Client: What surface does this antibody Fv cover on its target, an HTH-type FeoC domain-containing transcriptional regulator from Pseudomonadota?

The target sequence is: MIMSDLTSHLRSQGRAALRDLSYRFDTDPEALRGMLELLERKGRVRKLPGGTPCSGCSSCDPVAIELYEWVD

The starting binder is: VH: QVQLVQSGAEVKKPGASVKVSCKGSGYTFTDHFLHWVRQAPGQRLEWIGEIRPVDGKAKYNQKFKGRVTLTVDISASTAYMELSSLRSEDTAVYYCARPAALYSGKIGIWGQGTLVTVSS VL: DVVMTQSPLSLPVTPGEPASISCRSSQSLVDDDGDTFLNWYLQKPGQSPQLLIYGASNRLSGVPDRFSGSGSGTDFTLKISRVEAEDVGVYYCMQSFHFPITFGQGTKVEIK

Computed backbone of the complex, before any changes:
Amino acid sequence: MIMSDLTSHLRSQGRAALRDLSYRFDTDPEALRGMLELLERKGRVRKLPGGTPCSGCSSCDPVAIELYEWVD
Amino acid sequence: QVQLVQSGAEVKKPGASVKVSCKGSGYTFTDHFLHWVRQAPGQRLEWIGEIRPVDGKAKYNQKFKGRVTLTVDISASTAYMELSSLRSEDTAVYYCARPAALYSGKIGIWGQGTLVTVSS
Amino acid sequence: DVVMTQSPLSLPVTPGEPASISCRSSQSLVDDDGDTFLNWYLQKPGQSPQLLIYGASNRLSGVPDRFSGSGSGTDFTLKISRVEAEDVGVYYCMQSFHFPITFGQGTKVEIK
Repeated sequence: MIMSDLTSHLRSQGRAALRDLSYRFDTDPEALRGMLELLERKGRVRKLPGGTPCSGCSSCDPVAIELYEWVD
Repeated sequence: QVQLVQSGAEVKKPGASVKVSCKGSGYTFTDHFLHWVRQAPGQRLEWIGEIRPVDGKAKYNQKFKGRVTLTVDISASTAYMELSSLRSEDTAVYYCARPAALYSGKIGIWGQGTLVTVSS
Repeated sequence: DVVMTQSPLSLPVTPGEPASISCRSSQSLVDDDGDTFLNWYLQKPGQSPQLLIYGASNRLSGVPDRFSGSGSGTDFTLKISRVEAEDVGVYYCMQSFHFPITFGQGTKVEIK
């Protein structure tokens, strides 16, 4: 099940970007956000502050700057 | 010493707006969702919505859709709830609340409450 | 919305006697991992609600062991083995599995 694979991956890596998770699990970023929010609600991950926003930059890929961290 | 300290009581007329503040201290503000809950006199507790402070993503009870806006100011460790088009039914004590440590769904730390009175 | 129904709504008790409060949800509060999203709160007169029990049966640190929670799926119970004067107030169950988050009507516990 992708949920248990996602959990195991985050536990082992400690931290992951949404884009990298999307590529790894071949899964749409919006679906992964939903799964990650459930893990946040359970206290298993948290969303980190993103990198510096691309002020005026239209080519920034928001999924590349969304980071999630495993919470022991 | 985790604390949530809310702004003071407000008296408003129907049709006005109110903005209640909630300052968090004693913890990393961006680590936890912040919930808003109200309690009208003699009524049950009612969940208004929640906000994730790190990115400002909010989720609302559809009952309040279009009338409530949740925001945060991370640099001030402060959350805000704005409720517009006030009605007499909106008279209530409004609480901000944060999860207890391990689970975001177990609301465990509450502000002191802010009485909002809507009277014509 | 998930409806949370408490009974009784008023519970006068003699100090030192047990008390039992029922909470029923209109939908299951258990997720695929078996975690239960049912909390119990006490709101003492003039105070904010305080969390007592989370996950149906887990006492929050600092809550006296005379409080216990039990239940499954849609039926939940809060028990106080020996009611003390400081236990008076309104007890609420809350579910946080389905959005919007919803609360029961409250059970007012008072000394008779």

Consultant: It covers a charged helical face carrying target E37, E40, R41 and K42, and continues past a short loop to strand residues R46 and K47, then P49. VH reaches across this whole patch, while VL concentrates on R41 and K42. All structures and binding effects here are computed predictions, not laboratory measurements. Numbering is sequential along each chain.

Client: One mutant has two VH swaps, K to R at position 57 and S to Y at position 104. VH K57 forms a salt bridge with target E37, and VH S104 rests against target R41, hydrogen bonding to its backbone. Would predicted binding get stronger?

Consultant: No, predicted binding stays about the same, so neither swap is kept. VH R57 preserves the charge and the bridge, while Y104 only grazes target R41 and G43.

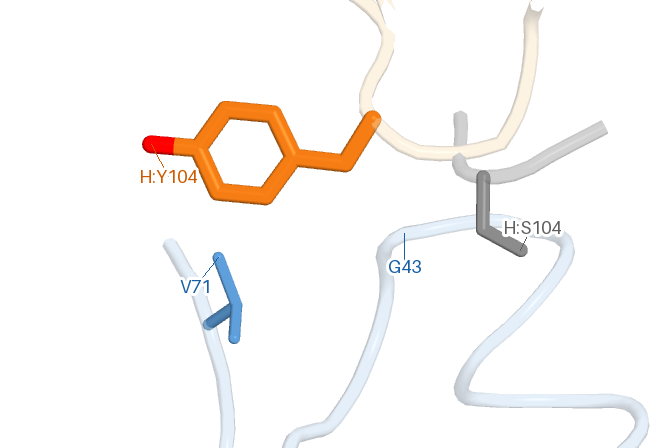
VH S to Y at position 104 near target G43 and V71, with the old binder laid onto the new pose, the old side chain gray, the new one orange and target residues blue. Throughout, dashed lines are the polar contacts of just the one model drawn; some don't hold up in repeat predictions, and the text doesn't count them.

Client: How would you rate VH S to Y at position 104 alone, replacing that serine beside target R41?

Consultant: Most likely neutral, and the start remains the best design so far. The tyrosine brushes target R41, K42 and G43 without the serine's hydrogen bonds, which suggests those bonds are dispensable.

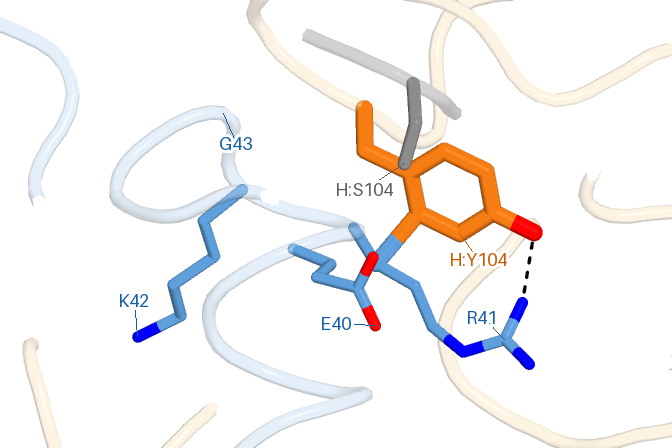
VH S to Y at position 104, with target E40, R41, K42 and G43.

Client: VH D31 pairs with target R46, and VL D31 with target K42. Would D to N at position 31 of VH, plus D to P at position 31 of VL, raise or lower predicted binding?

Consultant: The pair is expected to lower it, so both aspartates stay. No reliable bound arrangement emerges for this mutant. Each swap removes a negative charge facing a positive one, and proline may also distort its loop, but their effects can't be separated.

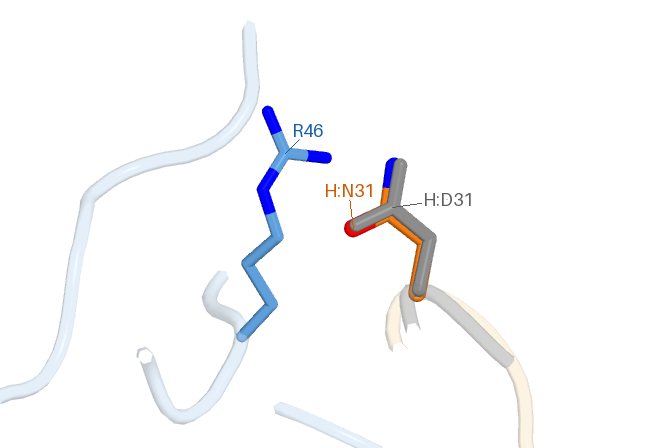
VH D to N at position 31 beside target R46, with the mutant laid onto the earlier design's pose.

Client: VH D55 lies against target K47 and forms a salt bridge with it. Is a mutant with D to W at position 55 expected to bind more tightly?

Consultant: No, predicted binding is weaker, and the swap is dropped. Its placement is too uncertain to read contacts from. Losing the charge that complements the lysine is a plausible cause, perhaps compounded by tryptophan's bulk.

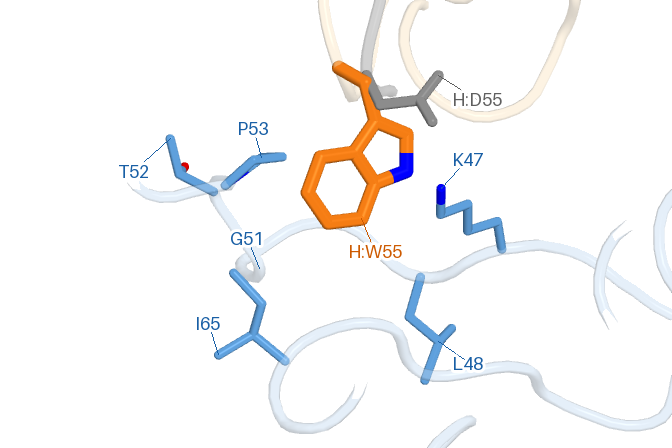
VH D to W at position 55, with target residues including K47, L48 and P53.

Client: VH F33 leans on target E40, and VH E50 bridges to target R41. With F to L at position 33 and E to D at position 50, would modelled binding strengthen?

Consultant: No, it is expected to weaken, so neither is adopted. There is no trustworthy pose to inspect. Leucine lacks the flat ring and aspartate has a shorter reach, so either swap, or the combination, could be responsible.

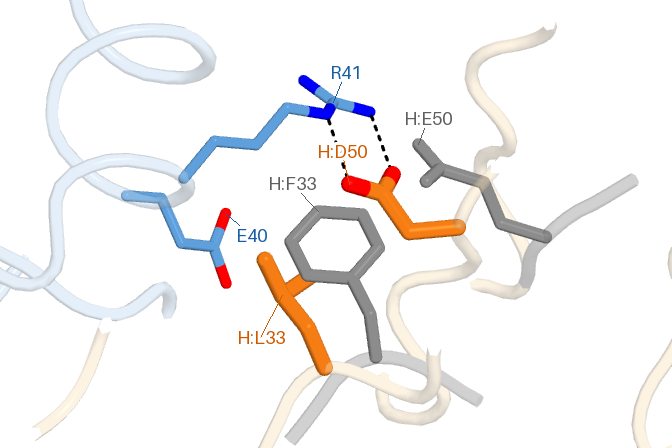
VH F to L at position 33 and E to D at position 50, with target E40 and R41.

Client: VL F99 sits against target R41. How do you rate F to L at position 99?

Consultant: Probably neutral, so the phenylalanine stays. Leucine still contacts R41, and VL D35 picks up a salt bridge with target R44. An aromatic ring seems unnecessary here.

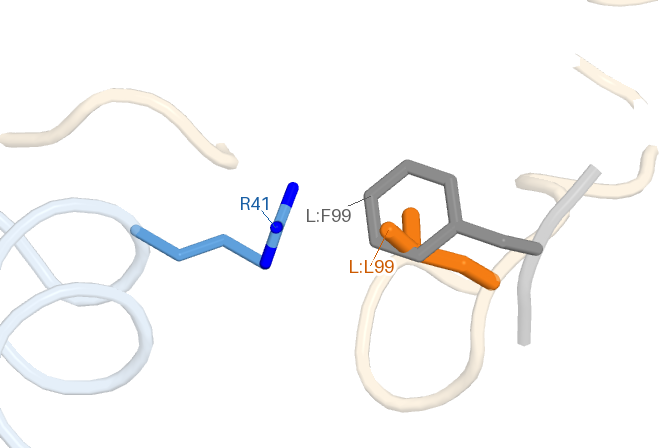
VL F to L at position 99, with target R41.

Client: At that same contact with target R41, would VL F to D at position 99 raise or lower computed binding?

Consultant: Neither, in all likelihood, and it isn't kept. The aspartate forms a salt bridge with R41. Arginine offers both a packing surface and a charge, and the two interactions appear to be worth about the same here.

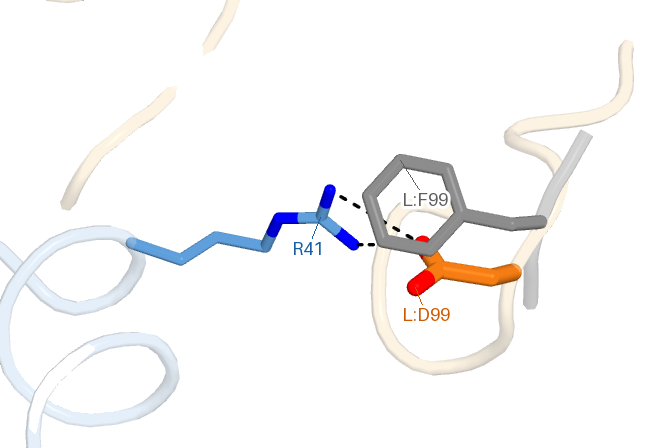
VL F to D at position 99, with target R41.

Client: VH V54 nestles against target K47 and P49. Is V to W at position 54 predicted to give tighter binding?

Consultant: No, modelled binding is weaker, so the start is still the best design so far. The mutant cannot be placed with confidence. A spot that suits a small valine may lack room for an indole ring.

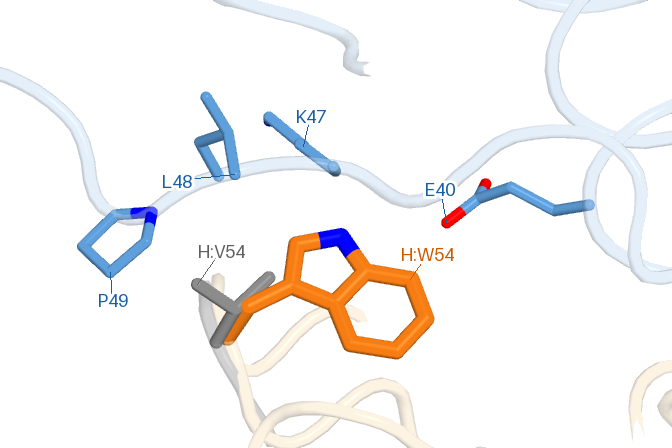
VH V to W at position 54 near target E40, K47, L48 and P49, with the mutant laid onto the earlier design's pose.

Client: Back to VH S104 and its bonds to the backbone of target R41. If the binder carried S to N at position 104, would computed binding get stronger?

Consultant: Yes, it is predicted to strengthen, making this the best design so far. Yet VH N104 only skims target K42 and G43, and VH G105 loses its backbone hydrogen bond to target R41. These contacts don't explain the gain.

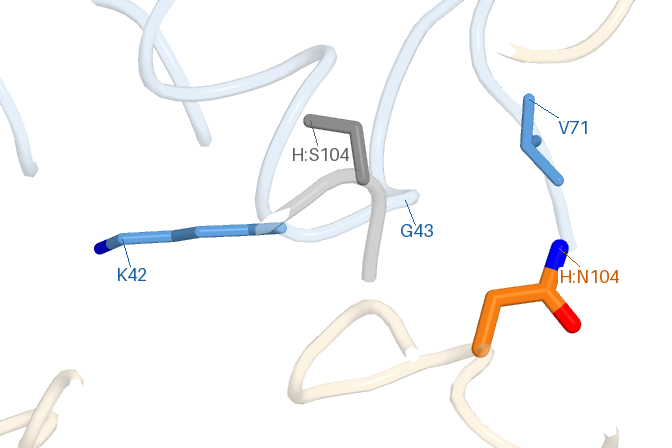
VH S to N at position 104 near target K42, G43 and V71, with the old binder laid onto the new pose.

Client: In that design, VH A101 rests on target K42, and VH L102 lightly touches target R41 and K42. How do you rate A to G at position 101 with L to I at position 102?

Consultant: Harmful, most likely, so both are set aside. VH G101 has no lasting target contact, and I102 just brushes target G43 and V71. VH G105 regains its bond to target R41, but VL F37 loses contact with target L38. Glycine's missing methyl and extra flexibility may unsettle the loop, though this pair doesn't isolate a cause.

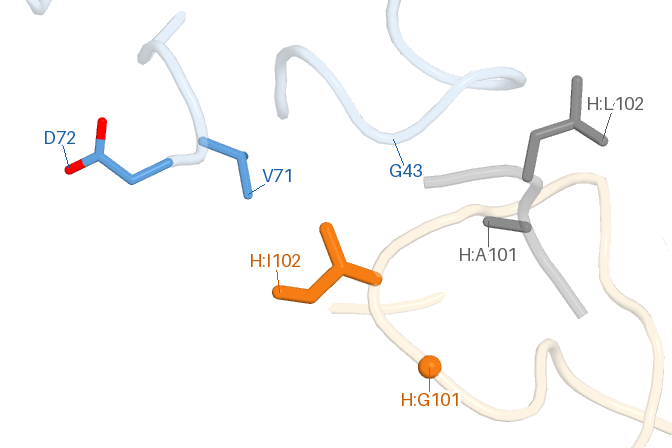
VH A to G at position 101 and L to I at position 102 near target G43, V71 and D72, with the old binder laid onto the new pose.

Client: VL F37 lies against target L38 and K42 in the best design so far. Would F to W at position 37 raise or lower predicted binding?

Consultant: It is expected to raise it, and the swap is carried forward. Tryptophan keeps both contacts and also reaches target R41. Its broader ring probably covers more of the helix, where the leucine and the stems of arginine and lysine offer nonpolar surface.

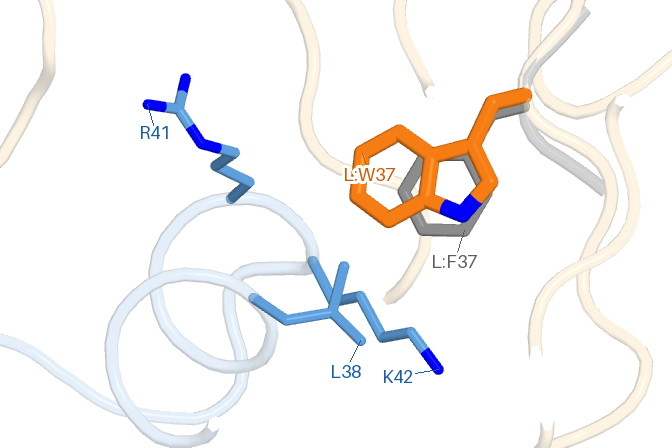
VL F to W at position 37, with target L38, R41 and K42.

Client: Neither VH P99 nor VL I101 touches the target consistently. Is a mutant with VH P to F at position 99 and VL I to Y at position 101 expected to bind more tightly than the best design so far?

Consultant: Yes, it is predicted to, and both swaps are kept. VL Y101 hydrogen bonds to target R41, while VH F99 still makes no stable contact. VH N104 now settles against target G43, and VL F97 against target L38. Tyrosine's reach and hydroxyl offer one explanation, but VH F99 could help by reshaping its loop, so neither gets sole credit.

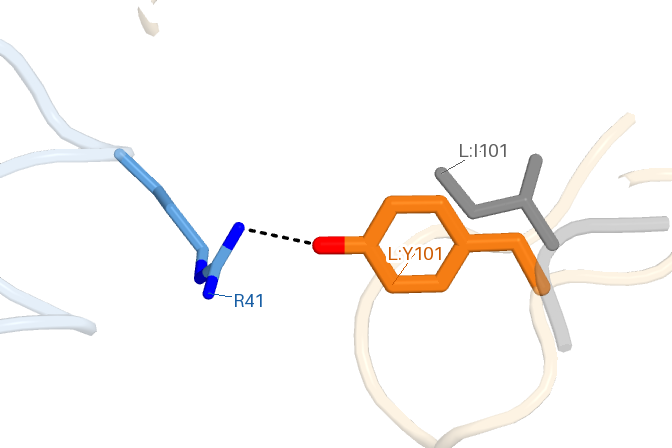
VL I to Y at position 101, with target R41.

Client: VH F33 now contacts both target E40 and R41. With F to T at position 33, would modelled binding get stronger?

Consultant: No, computed binding stays about the same, so F33 remains. Threonine makes no sustained contact, and VH E50 loses its bridge to target R41. Other shifts may compensate: VH D31 packs against target R46, VH R52 against target E40 and K47, and VH K59 no longer sits near the like charge of R41.

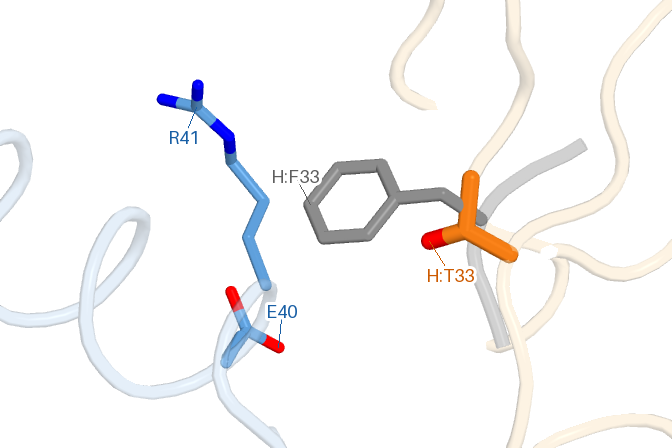
VH F to T at position 33, with target E40 and R41.

Client: VH L102 now presses on target K42, and their backbones share a hydrogen bond. How do you rate L to I at position 102 by itself?

Consultant: Neutral, most likely, so leucine stays. Isoleucine keeps the packing without the hydrogen bond. That points toward the glycine as the trouble in the earlier pair, although the surrounding design has since changed.

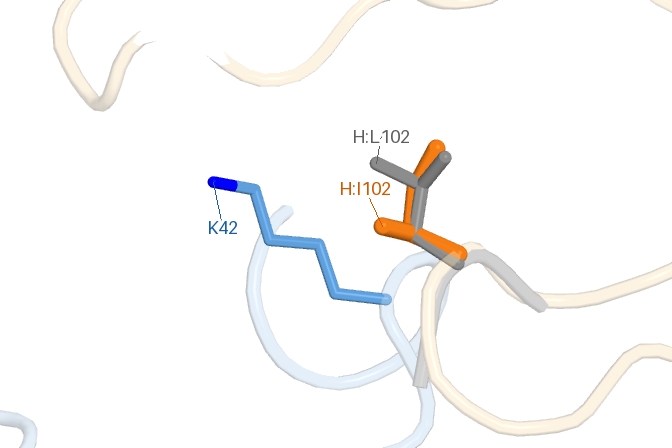
VH L to I at position 102, with target K42.

Client: VH D55 still touches and pairs with target K47. Would D to Q at position 55 raise or lower predicted binding?

Consultant: It is expected to lower it, so the aspartate stays. Glutamine touches K47 but cannot form the salt bridge. VH F33 shifts from target E40 to E37, which loses its bridge to VH K57 and comes near the like charge of VH E50. VH R52 does escape the like charge of K47. With both uncharged replacements faring worse, the negative charge probably matters.

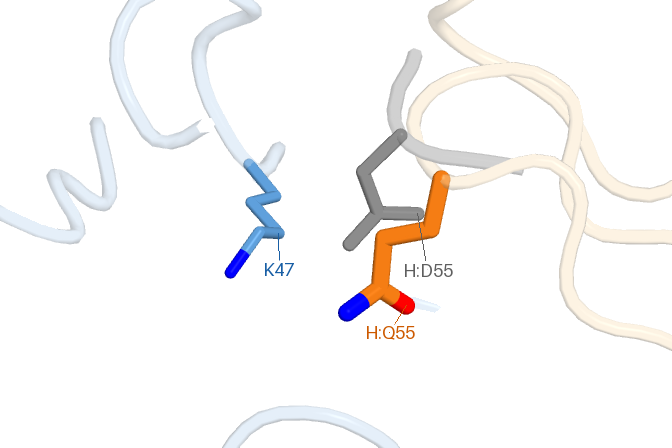
VH D to Q at position 55, with target K47.

Client: Which design comes out best overall?

Consultant: The one with VH S to N at position 104 and P to F at position 99, plus VL F to W at position 37 and I to Y at position 101. Its predicted binding is far better than the start's, with moderate confidence in the modelled interface.

Its sequence is: VH: QVQLVQSGAEVKKPGASVKVSCKGSGYTFTDHFLHWVRQAPGQRLEWIGEIRPVDGKAKYNQKFKGRVTLTVDISASTAYMELSSLRSEDTAVYYCARFAALYNGKIGIWGQGTLVTVSS VL: DVVMTQSPLSLPVTPGEPASISCRSSQSLVDDDGDTWLNWYLQKPGQSPQLLIYGASNRLSGVPDRFSGSGSGTDFTLKISRVEAEDVGVYYCMQSFHFPYTFGQGTKVEIK

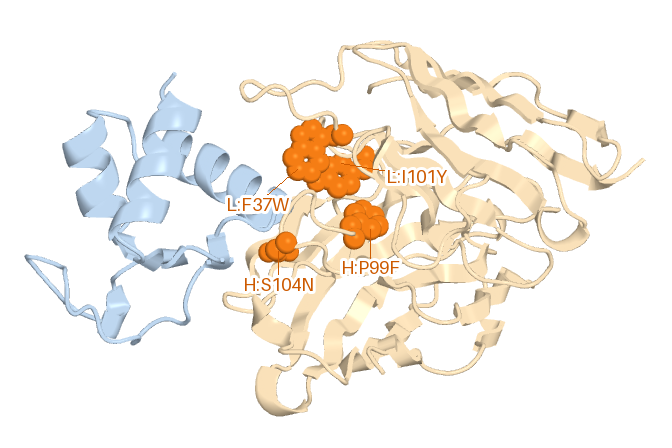
The whole final complex, with the target pale blue, the binder pale orange and side chains that differ from the start as orange spheres.

Client: So what does this target want from a binder?

Consultant: The predictions favor matched charges around a well-covered helix. VL D31, D33 and D35 surround target K42, while VH D31, E50 and D55 meet target R46, R41 and K47 respectively. VH R52 pairs with target E40, and VH K57 and K59 with target E37.

They also favor a broad aromatic at VL 37 over target L38, R41 and K42, and a hydrogen-bonding tyrosine at VL 101 together with phenylalanine at VH 99. Asparagine is preferred at VH 104, where it ends up bonding to the backbone of target G43, while VH L102 and Y103 hold target K42.

VL 99 accepts either packing or a negative charge, and VH 33 and 102 tolerate threonine and isoleucine respectively. The predictions argue against removing the charge at VH 55 or putting a bulky ring at VH 54. They also disfavor the paired swaps that neutralize both D31 residues, shorten VH 33 and 50, or alter VH 101 and 102.